The target was a DUF5666 domain-containing protein from Alphaproteobacteria.

Target sequence: MKLSTALFTSALAIGLAFGFTALPTGTAEAGEVKGKIESTKKEGRQIKIGGKTYFISGSRTNVCIKGTCDADRAELKVGMSCKGNTSGKKKGMEFKKVSCK

Starting antibody Fv, numbered sequentially along each chain: VH: DVQLQESGPGLVKPSQSLSLTCTVTGYSITGLHRWNWIRQFPGNKLEWMGYIYSSGRTYYNPSLKSRISITRDTSKNQFFLQLNSVTTEDTATYYCAIPQQDFNYWGQGTLVTVSA VL: DIVLTQSPTIMSVSPGEKVTLTCSASSSVNTSRLYWYQQKPGSSPKVWIYSASTLASGVPARFSGSGSGTSYSLTISSMEAEDAASYFCLQKHDKVYTFGGGTKLELK

The two are predicted to dock like this:
């Protein structure tokens, strides 16, 4: 809301450029990942989305498929649409949670 | 509605194999779930034994890995437990179950006594 | 392997008292894969709390769950007769499920 009015005007030149706020420091923020599975390896331990390879840990990652969570990563298939958040593990490329359909 | 029911012999002799059937109604065992065997010993302690996944893959409790086999017959919508070389310590109530959140169904349990 | 320890094995509680059941893990467990089960005599276990703190459908609001890392609790704000049962914690780690030894909660 606030972004749409002031940032569009000042973001055109000054305010936006300066994300002066408040990019949080560190890796504590999970990166949001969204897209279709392009490939899988090692029975779902690795999946490729948006040209990047992500990791799915059998112990640490919560996998949800069609609304059913704690699913087996081996059931992740090419073409599924996924949303997820990464953790700090594997240089930020491991999912904490990933939901696909 | 999903129902699970255990069946099989209630008495097994030491050194023989324990064999149980879980019959599932109201949902296909090829659905996206882990189809588990869990047992409860005298004295109330629970032990997860293993599961067969919708794909047919199996995962076992490491303490049982040398003795356990879980299989299925998708045409009968059944999955099976075989535990080899039993001793009296295998006396327990055996459950088939889907014990995860969102889908928490257990059979009624069947007591298996291992006795000479 | 992760060991879940529940103490005491038996707890006797008067109606209306606050109850706290504990589950201690030998190493840190994933809070989202920490469950509590209730079991009454003659019945199979029923999921009671999942993800450490989320009540399963139909569980009375007097129940709550909390914890993280190696220490988890199930709390009943005011004991009712129907709450007398055995309670088990469960965790999943690396495709292996582990149950706690259970606490039998009795009405005094």
């Amino acid at each position: 809301m606030k972004l749409s009015t002031a940032l569009f005007t000042s973001a055109l030149a000054i305010g936006l450029a300066f994300g002066f706020t408040a990019l949080p420091t560190g890796t504590a923020e999970a990166g949001e990942v969204k897209g279709k599975i392009e490939s899988t390896k090692k029975e779902g331990r690795q999946i490729k989305i948006g040209g990047k390879t992500y990791f799915i840990s059998g112990s640490r990652t919560n996998v949800c498929i069609k609304g059913t969570c704690d699913a087996d990563r081996a059931e992740l298939k090419v073409g599924m649409s996924c949303k997820g958040n990464t953790s700090g593990k594997k240089k930020g490329m491991e999912f904490k949670k990933v939901s696909c359909k | 509605d999903v129902q699970l029911q255990e069946s099989g012999p209630g008495l097994v002799k030491p050194s023989q194999s324990l064999s149980l059937t879980c019959t599932v109604t109201g949902y296909s065992i090829t659905g996206l779930h882990r189809w588990n065997w869990i047992r409860q010993f005298p004295g109330n302690k629970l032990e997860w034994m293993g599961y067969i996944y919708s794909s047919g893959r199996t995962y076992y409790n490491p303490s049982l890995k040398s003795r356990i086999s879980i299989t299925r017959d998708t045409s009968k919508n059944q999955f099976f437990l075989q535990l080899n070389s039993v001793t009296t310590e295998d006396t327990a109530t055996y459950y088939c179950a889907i014990p995860q959140q969102d889908f928490n169904y257990w059979g009624q349990g069947t007591l298996v006594t291992v006795s000479a | 392997d992760i060991v879940l320890t529940q103490s005491p094995t038996i707890m006797s509680v008067s109606p209306g008292e606050k109850v706290t059941l504990t589950c201690s893990a030998s190493s840190s467990v994933n809070t989202s894969r920490l469950y509590w089960y209730q079991q009454k005599p003659g019945s199979s276990p029923k999921v009671w709390i999942y993800s450490a703190s989320t009540l399963a459908s139909g569980v009375p609001a007097r129940f709550s769950g909390s914890g993280s890392g190696t220490s988890y609790s199930l709390t009943i704000s005011s004991m009712e007769a129907e709450d007398a049962a055995s309670y088990f914690c469960l965790q999943k780690h690396d495709k292996v499920y582990t149950f706690g030894g259970g606490t039998k909660l009795e009405l005094k």

All structures and outcomes below were predicted by a structural model and, though plausible, were not checked by experiment.

## Design 1

VH D102L + VL D94L + VL Y97N removed an acid from each of CDR-H3 and CDR-L3, along with a CDR-L3 aromatic ring. The starting Fv, the first incumbent, had no reliable placement on the target, so its contacts were unknown. The design ranked about the same and was set aside. It could not be placed either.

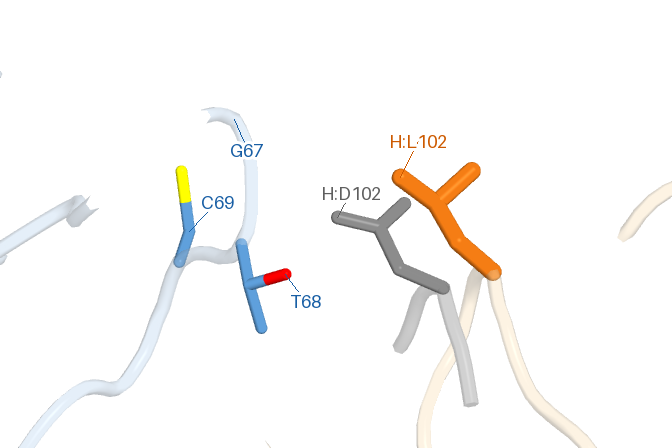
VH D102L near target G67, T68 and C69, with the old side chain in gray, the new one in orange and target residues in blue. Each close-up shows one of several predicted models, with close polar atoms joined by dashes; the text goes by what most predictions agree on, which may be fewer bonds.

## Design 2

VL R33P + VL D94Q replaced two charged residues, neither with known partners. This ranked worse than the incumbent. The pose stayed uncertain, so contacts offered no explanation, though proline may have restricted the CDR-L1 backbone.

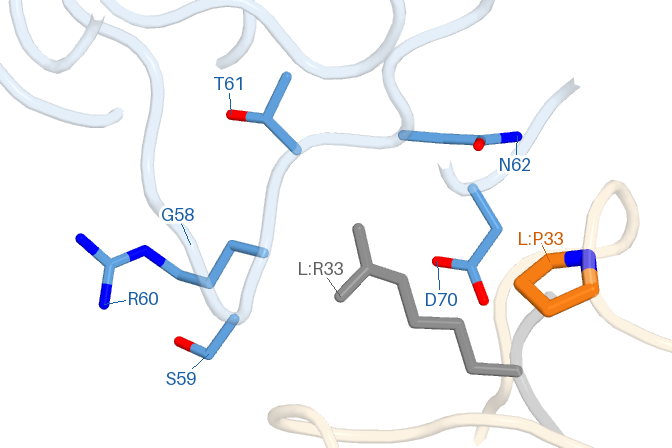
VL R33P with target G58 through N62 and D70.

## Design 3

VH S55E + VL S32G exchanged two serines of unknown role for an acid in CDR-H2 and a flexible glycine in CDR-L1. The ranking hardly moved, and the incumbent stayed. No dependable binding mode emerged.

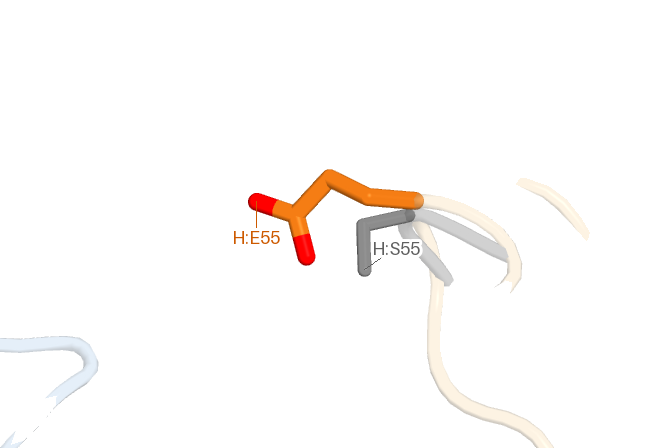
VH S55E, with the old binder overlaid on the new pose and no target residue near enough to draw.

## Design 4

VH L32H + VH Y53K + VL Y97N put polar side chains in place of a leucine and two tyrosines whose contacts were unresolved. The result ranked worse. Losing hydrophobic loop surface may have hurt, but there was no trustworthy pose to confirm it.

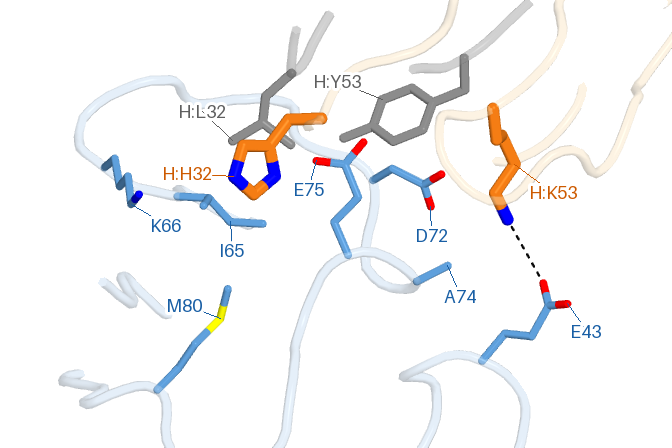
VH Y53K + VH L32H among target residues including E43, I65, K66, D72 and E75.

## Design 5

VH Y59R + VL Y35G removed tyrosines from CDR-H2 and CDR-L1, again with no assignable partners. The design ranked level with the incumbent and was not kept. Its placement remained unsettled.

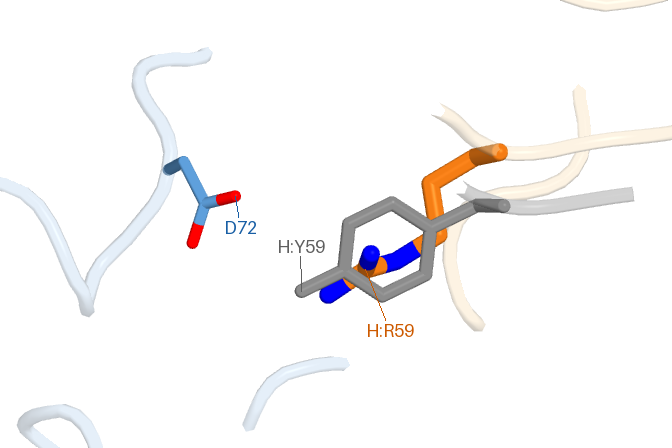
VH Y59R beside target D72.

## Design 6

VH S54Q + VL H93N introduced amides at two more positions with undefined contacts. There was no real change in rank. The complex was still uncertain, and the starting Fv remained the incumbent.

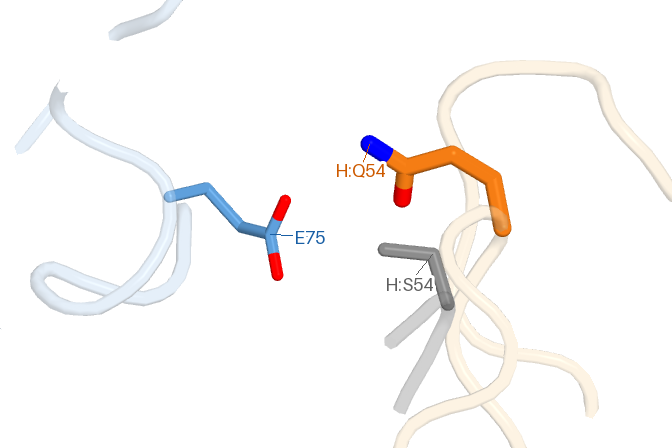
VH S54Q beside target E75.

## Design 7

VH L32I + VH Y59R + VH D102N altered all three VH loops, none yet located on the target. The design ranked better and became the incumbent.

A defined pose appeared. VH R59 formed a salt bridge with target D72, VH I32 grazed target K66 and T68, and VH N102 brushed target G67. Adding a base and removing an acid plausibly suited this acidic patch, although VH Y59R had brought no gain alongside VL Y35G in design 5.

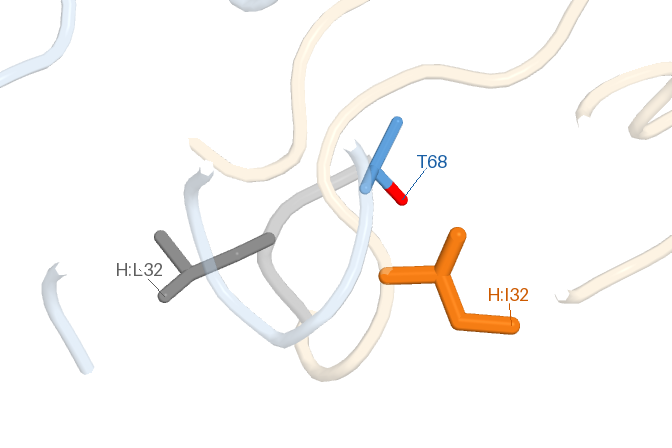
VH L32I near target T68, with the old binder overlaid on the new pose.

## Design 8

In VH P99L + VL S32G + VL K95V, only the lysine had held a steady contact, lying against target D72. The modelled interface improved, and all three mutations were carried forward.

The new residues made only glancing contacts: VH L99 with target D70, VL G32 with target N62 and VL V95 with target D72. The pose shifted, however. VH I32 settled against target I65, VH H33 hydrogen-bonded to target T68, and VH R34 paired with target D70. Meanwhile VH T30 left target K66, and VH H33 left target I65 and A71. The benefit probably came from this reseating.

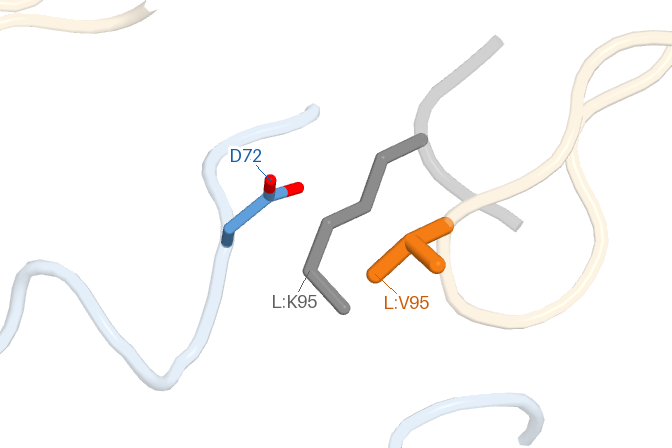
VL K95V beside target D72.

## Design 9

VH R59Y + VH L99P + VL V95K restored three starting residues. VH R59 had been salt-bridged to target E43, while VH L99 and VL V95 had skimmed target D70 and D72, respectively. The design ranked far worse.

Neither tyrosine nor proline held a contact, and the lysine only grazed target D72. VH H33 also lost target T68, and VH R34 lost its bridge to target D70. Removing a charge pair while partly undoing the reseating was the likely cause.

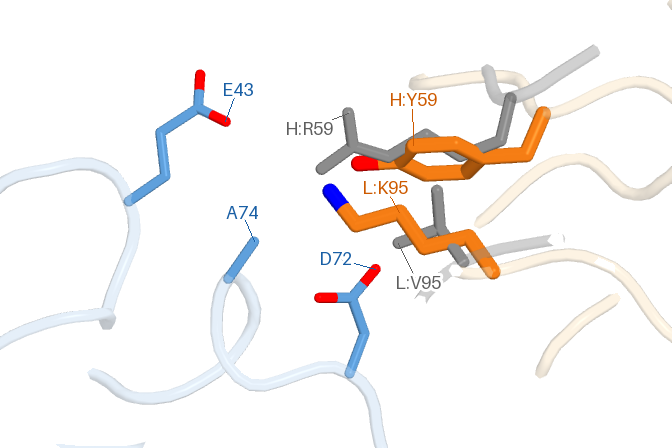
VH R59Y + VL V95K with target E43, D72 and A74.

## Design 10

VL N30A + VL R33N shortened two CDR-L1 side chains. VL N30 had hydrogen-bonded to target N62 and the backbone of S59 and R60. VL R33 had bonded to the target backbone at G58 and T61 and salt-bridged target D70. The modelled interaction got much weaker.

Both replacements made only faint contacts, and target D72 lost its bridges to VH R34 and VL K92. A new bridge from VL D94 to target R73 apparently could not offset the lost polar network.

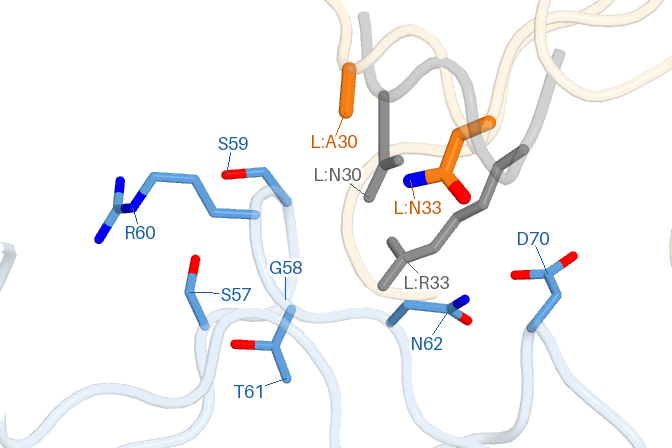
VL R33N + VL N30A with target S57 through N62 and D70.

## Design 11

VH R57S + VL Y97D replaced an arginine salt-bridged to target E43 and a tyrosine at the edge of target D70. The modelled interface deteriorated.

VH S57 just reached target E75, and VL D97 had no steady partner. Contacts elsewhere rearranged, including loss of the bridge from VH R34 to target D70. Making the binder more negative probably worked against it on this acidic surface.

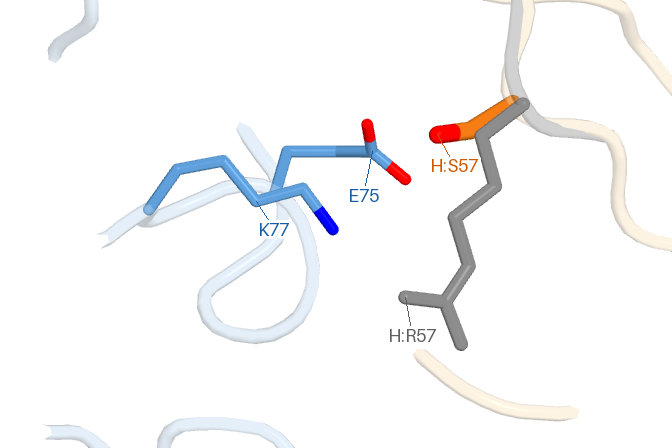
VH R57S near target E75 and K77, with the old binder overlaid on the new pose.

## Design 12

VL R33Y + VL Y35A + VL D94E changed the backbone-binding arginine, a tyrosine hydrogen-bonded to target D70 and an aspartate resting on target G58. This ranked far below the incumbent.

VL Y33 kept the backbone bond to target T61 and lay against target D70, but without a salt bridge. VL A35 made no steady contact, while VL E94 still met target G58. The loss of polar partners for target D70 seemed the likeliest problem.

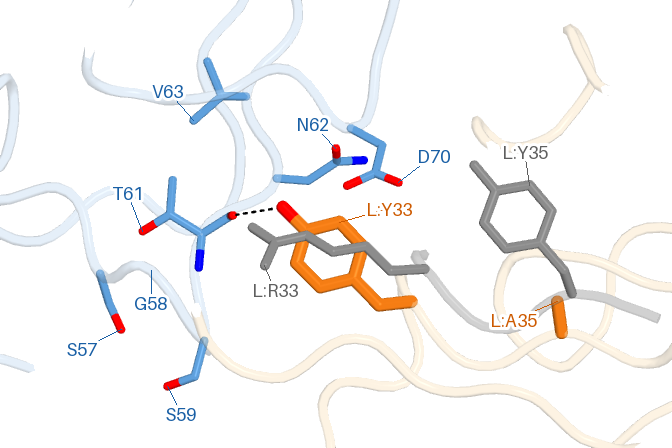
VL R33Y + VL Y35A with target residues including G58, T61, N62 and D70.

## Design 13

VH R34N + VL Y35K replaced an arginine bridging target D70 and D72, and the tyrosine bonded to target D70. The ranking was essentially unchanged, so the incumbent stood.

VH N34 only brushed target D70, and VL K35 found no lasting partner. However, VH S55 gained a hydrogen bond to target E75, and VH R57 moved from target E43 to A74 and E75. These CDR-H2 contacts may have balanced the losses.

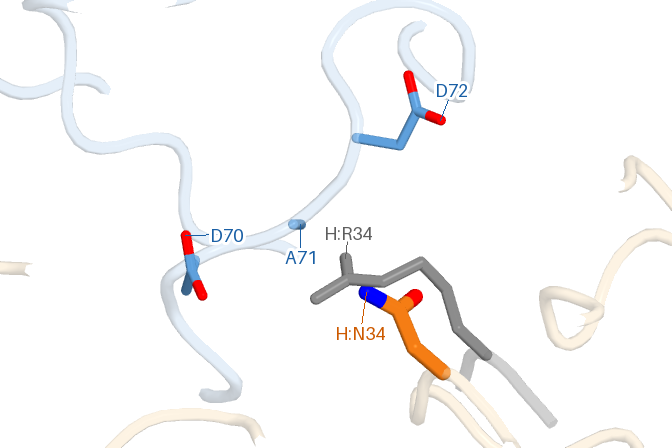
VH R34N with target D70, A71 and D72.

## Design 14

VH R34G + VL T31S removed the same bridging arginine and trimmed a threonine that had no stable contact. The modelled interaction got stronger, making this the incumbent.

Neither new residue engaged the target, and salt bridges from VL R33 and VL K92 were lost. In exchange, VH S55 bonded to target E75 and VH R57 to the backbone of target A74. As in design 13, removing the bulky arginine may have let CDR-H2 settle closer, this time with VL Y35 intact. Neither mutation was tested alone.

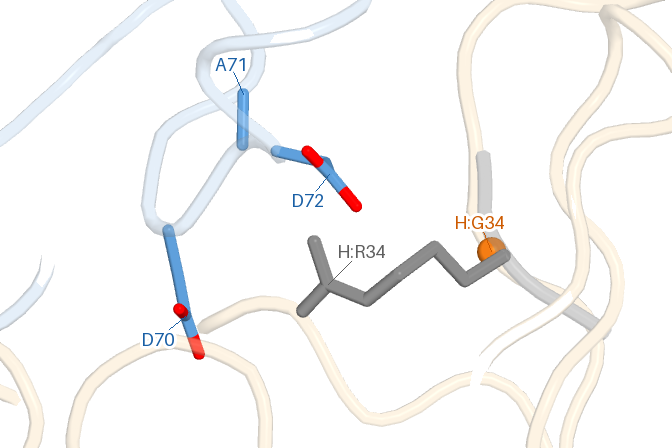
VH R34G with target D70, A71 and D72.

## Design 15

VH G31S + VL H93N changed a glycine without steady contacts and a histidine lying against target S59. The design ranked better, and both mutations were kept.

VH S31 stayed clear of the target, and VL N93 lightly met target G58 and S59. VL R33 gained hydrogen bonds to target N62 and the S59 backbone, and VH Y51 came against target D72, though VH Q101 left target C69. The smaller asparagine may have made room for CDR-L1, a benefit perhaps unavailable in design 6, before a pose was established.

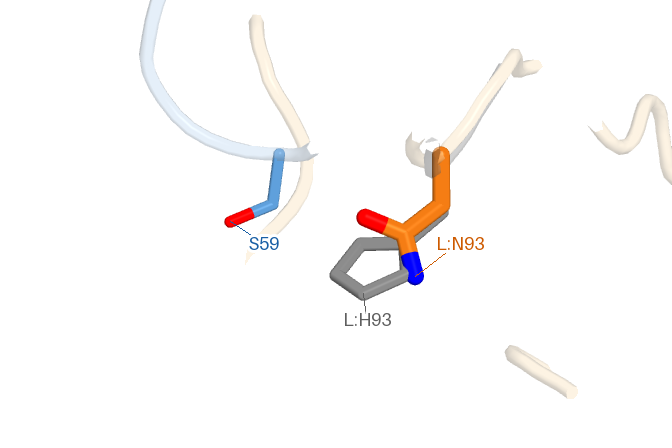
VL H93N beside target S59.

## Design 16

VL Y35E + VL V95D put acids in place of the tyrosine bonded to target D70 and the valine bordering target D72. The modelled interface deteriorated sharply.

VL E35 sat close to target D70 and VL D95 close to target D72, making repulsion between carboxylates the probable cause. Bridges from VH R57 to target E43 and from VL D94 to target R73 also disappeared.

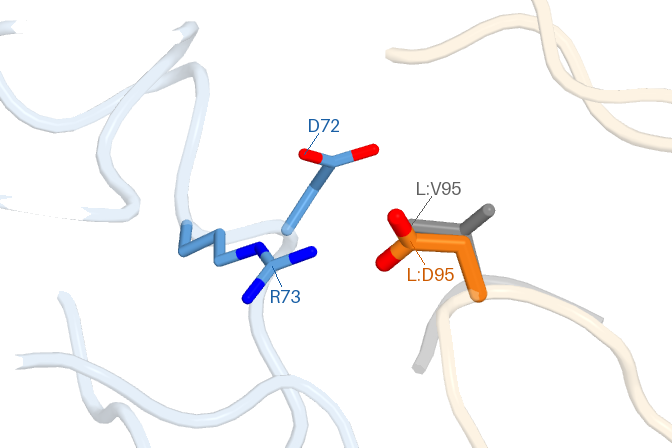
VL V95D with target D72 and R73.

## Design 17

VH I32F + VL R33W introduced two large aromatics. The isoleucine had rested on target I65 and K66, and the arginine had bonded to target N62 and the backbone of G58, S59 and T61. The modelled interaction got weaker.

VH F32 kept those neighbours and also reached target E75. VL W33 covered the same residues as the arginine but made none of its hydrogen bonds, suggesting that surface coverage was a poor substitute on this polar loop.

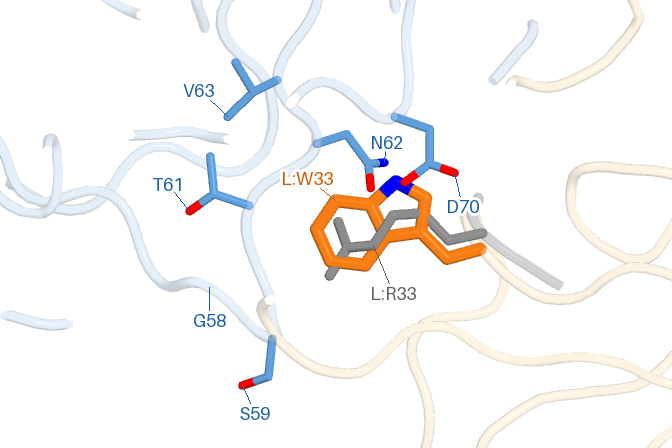
VL R33W with target G58, S59, T61, N62, V63 and D70.

## Design 18

VH I32L + VL N93T altered the isoleucine lying on target I65 and K66 and the asparagine skirting target G58 and S59. The design ranked far worse.

VH L32 lay against target T68 instead, and VL T93 had no steady contact. VH Y51 lost its packing against target D72, and VH Q101 replaced VH Q100 against target D70. Small changes in branching may have unsettled the fit, but the two mutations' effects could not be separated.

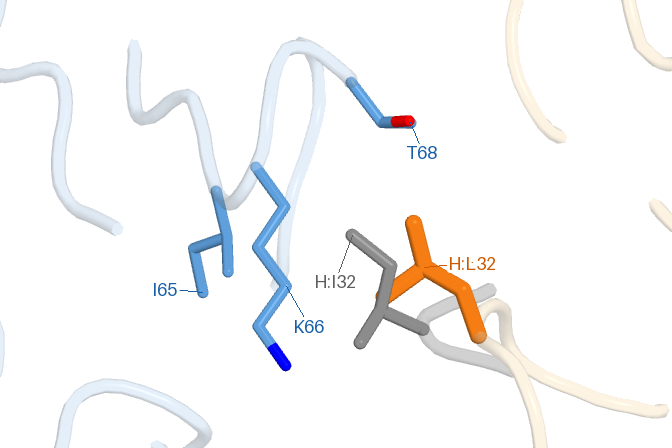
VH I32L with target I65, K66 and T68.

## The final incumbent

Design 15 was the best overall, ranking far better than the start with a confidently predicted interface. It carried G31S + L32I + R34G + Y59R + P99L + D102N in VH and T31S + S32G + H93N + K95V in VL.

Final sequence: VH: DVQLQESGPGLVKPSQSLSLTCTVTGYSITSIHGWNWIRQFPGNKLEWMGYIYSSGRTRYNPSLKSRISITRDTSKNQFFLQLNSVTTEDTATYYCAILQQNFNYWGQGTLVTVSA VL: DIVLTQSPTIMSVSPGEKVTLTCSASSSVNSGRLYWYQQKPGSSPKVWIYSASTLASGVPARFSGSGSGTSYSLTISSMEAEDAASYFCLQKNDVVYTFGGGTKLELK

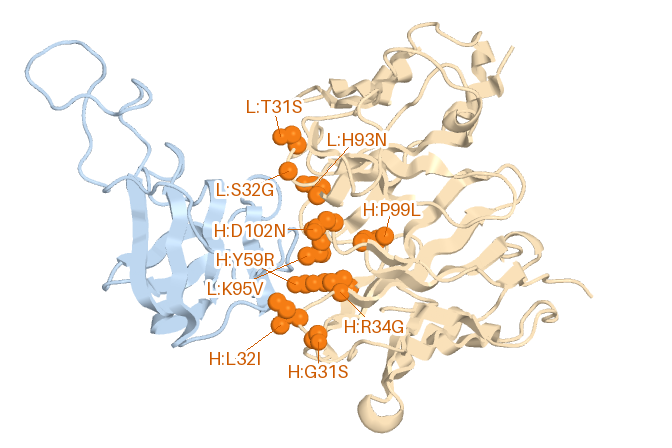
The whole final complex, with the target in pale blue, the binder in pale orange and side chains that differ from the start as orange spheres.

## What the predictions favored

The predictions favored bases and hydrogen-bond donors facing the target's acids. In CDR-H2, VH R57 bridged target E43 and E75, and VH R59 bridged target E43 and D72, supported by VH Y51, Y53 and S55. Target D70 was held by VL Y35, VL Y97, VL K92 and VH Q100.

The target loop from G58 to N62 was best served by polar side chains able to bond to its backbone, namely VL N30 and VL R33. An acid fitted at VL D94, where it met target R73. Isoleucine at VH 32 suited target I65 and K66, beside VH H33 on target T68. Glycine at VH 34, asparagine at VL 93 and valine at VL 95 accompanied gains, probably by letting other residues seat well.

Because mutations always came in groups, these preferences remained inferences. The predictions argued against acids at VL 35, 95 or 97, against losing the arginines at VH 57, VH 59 or VL 33, and against assuming that a conservative swap at VH 32 or VL 93 would preserve the fit.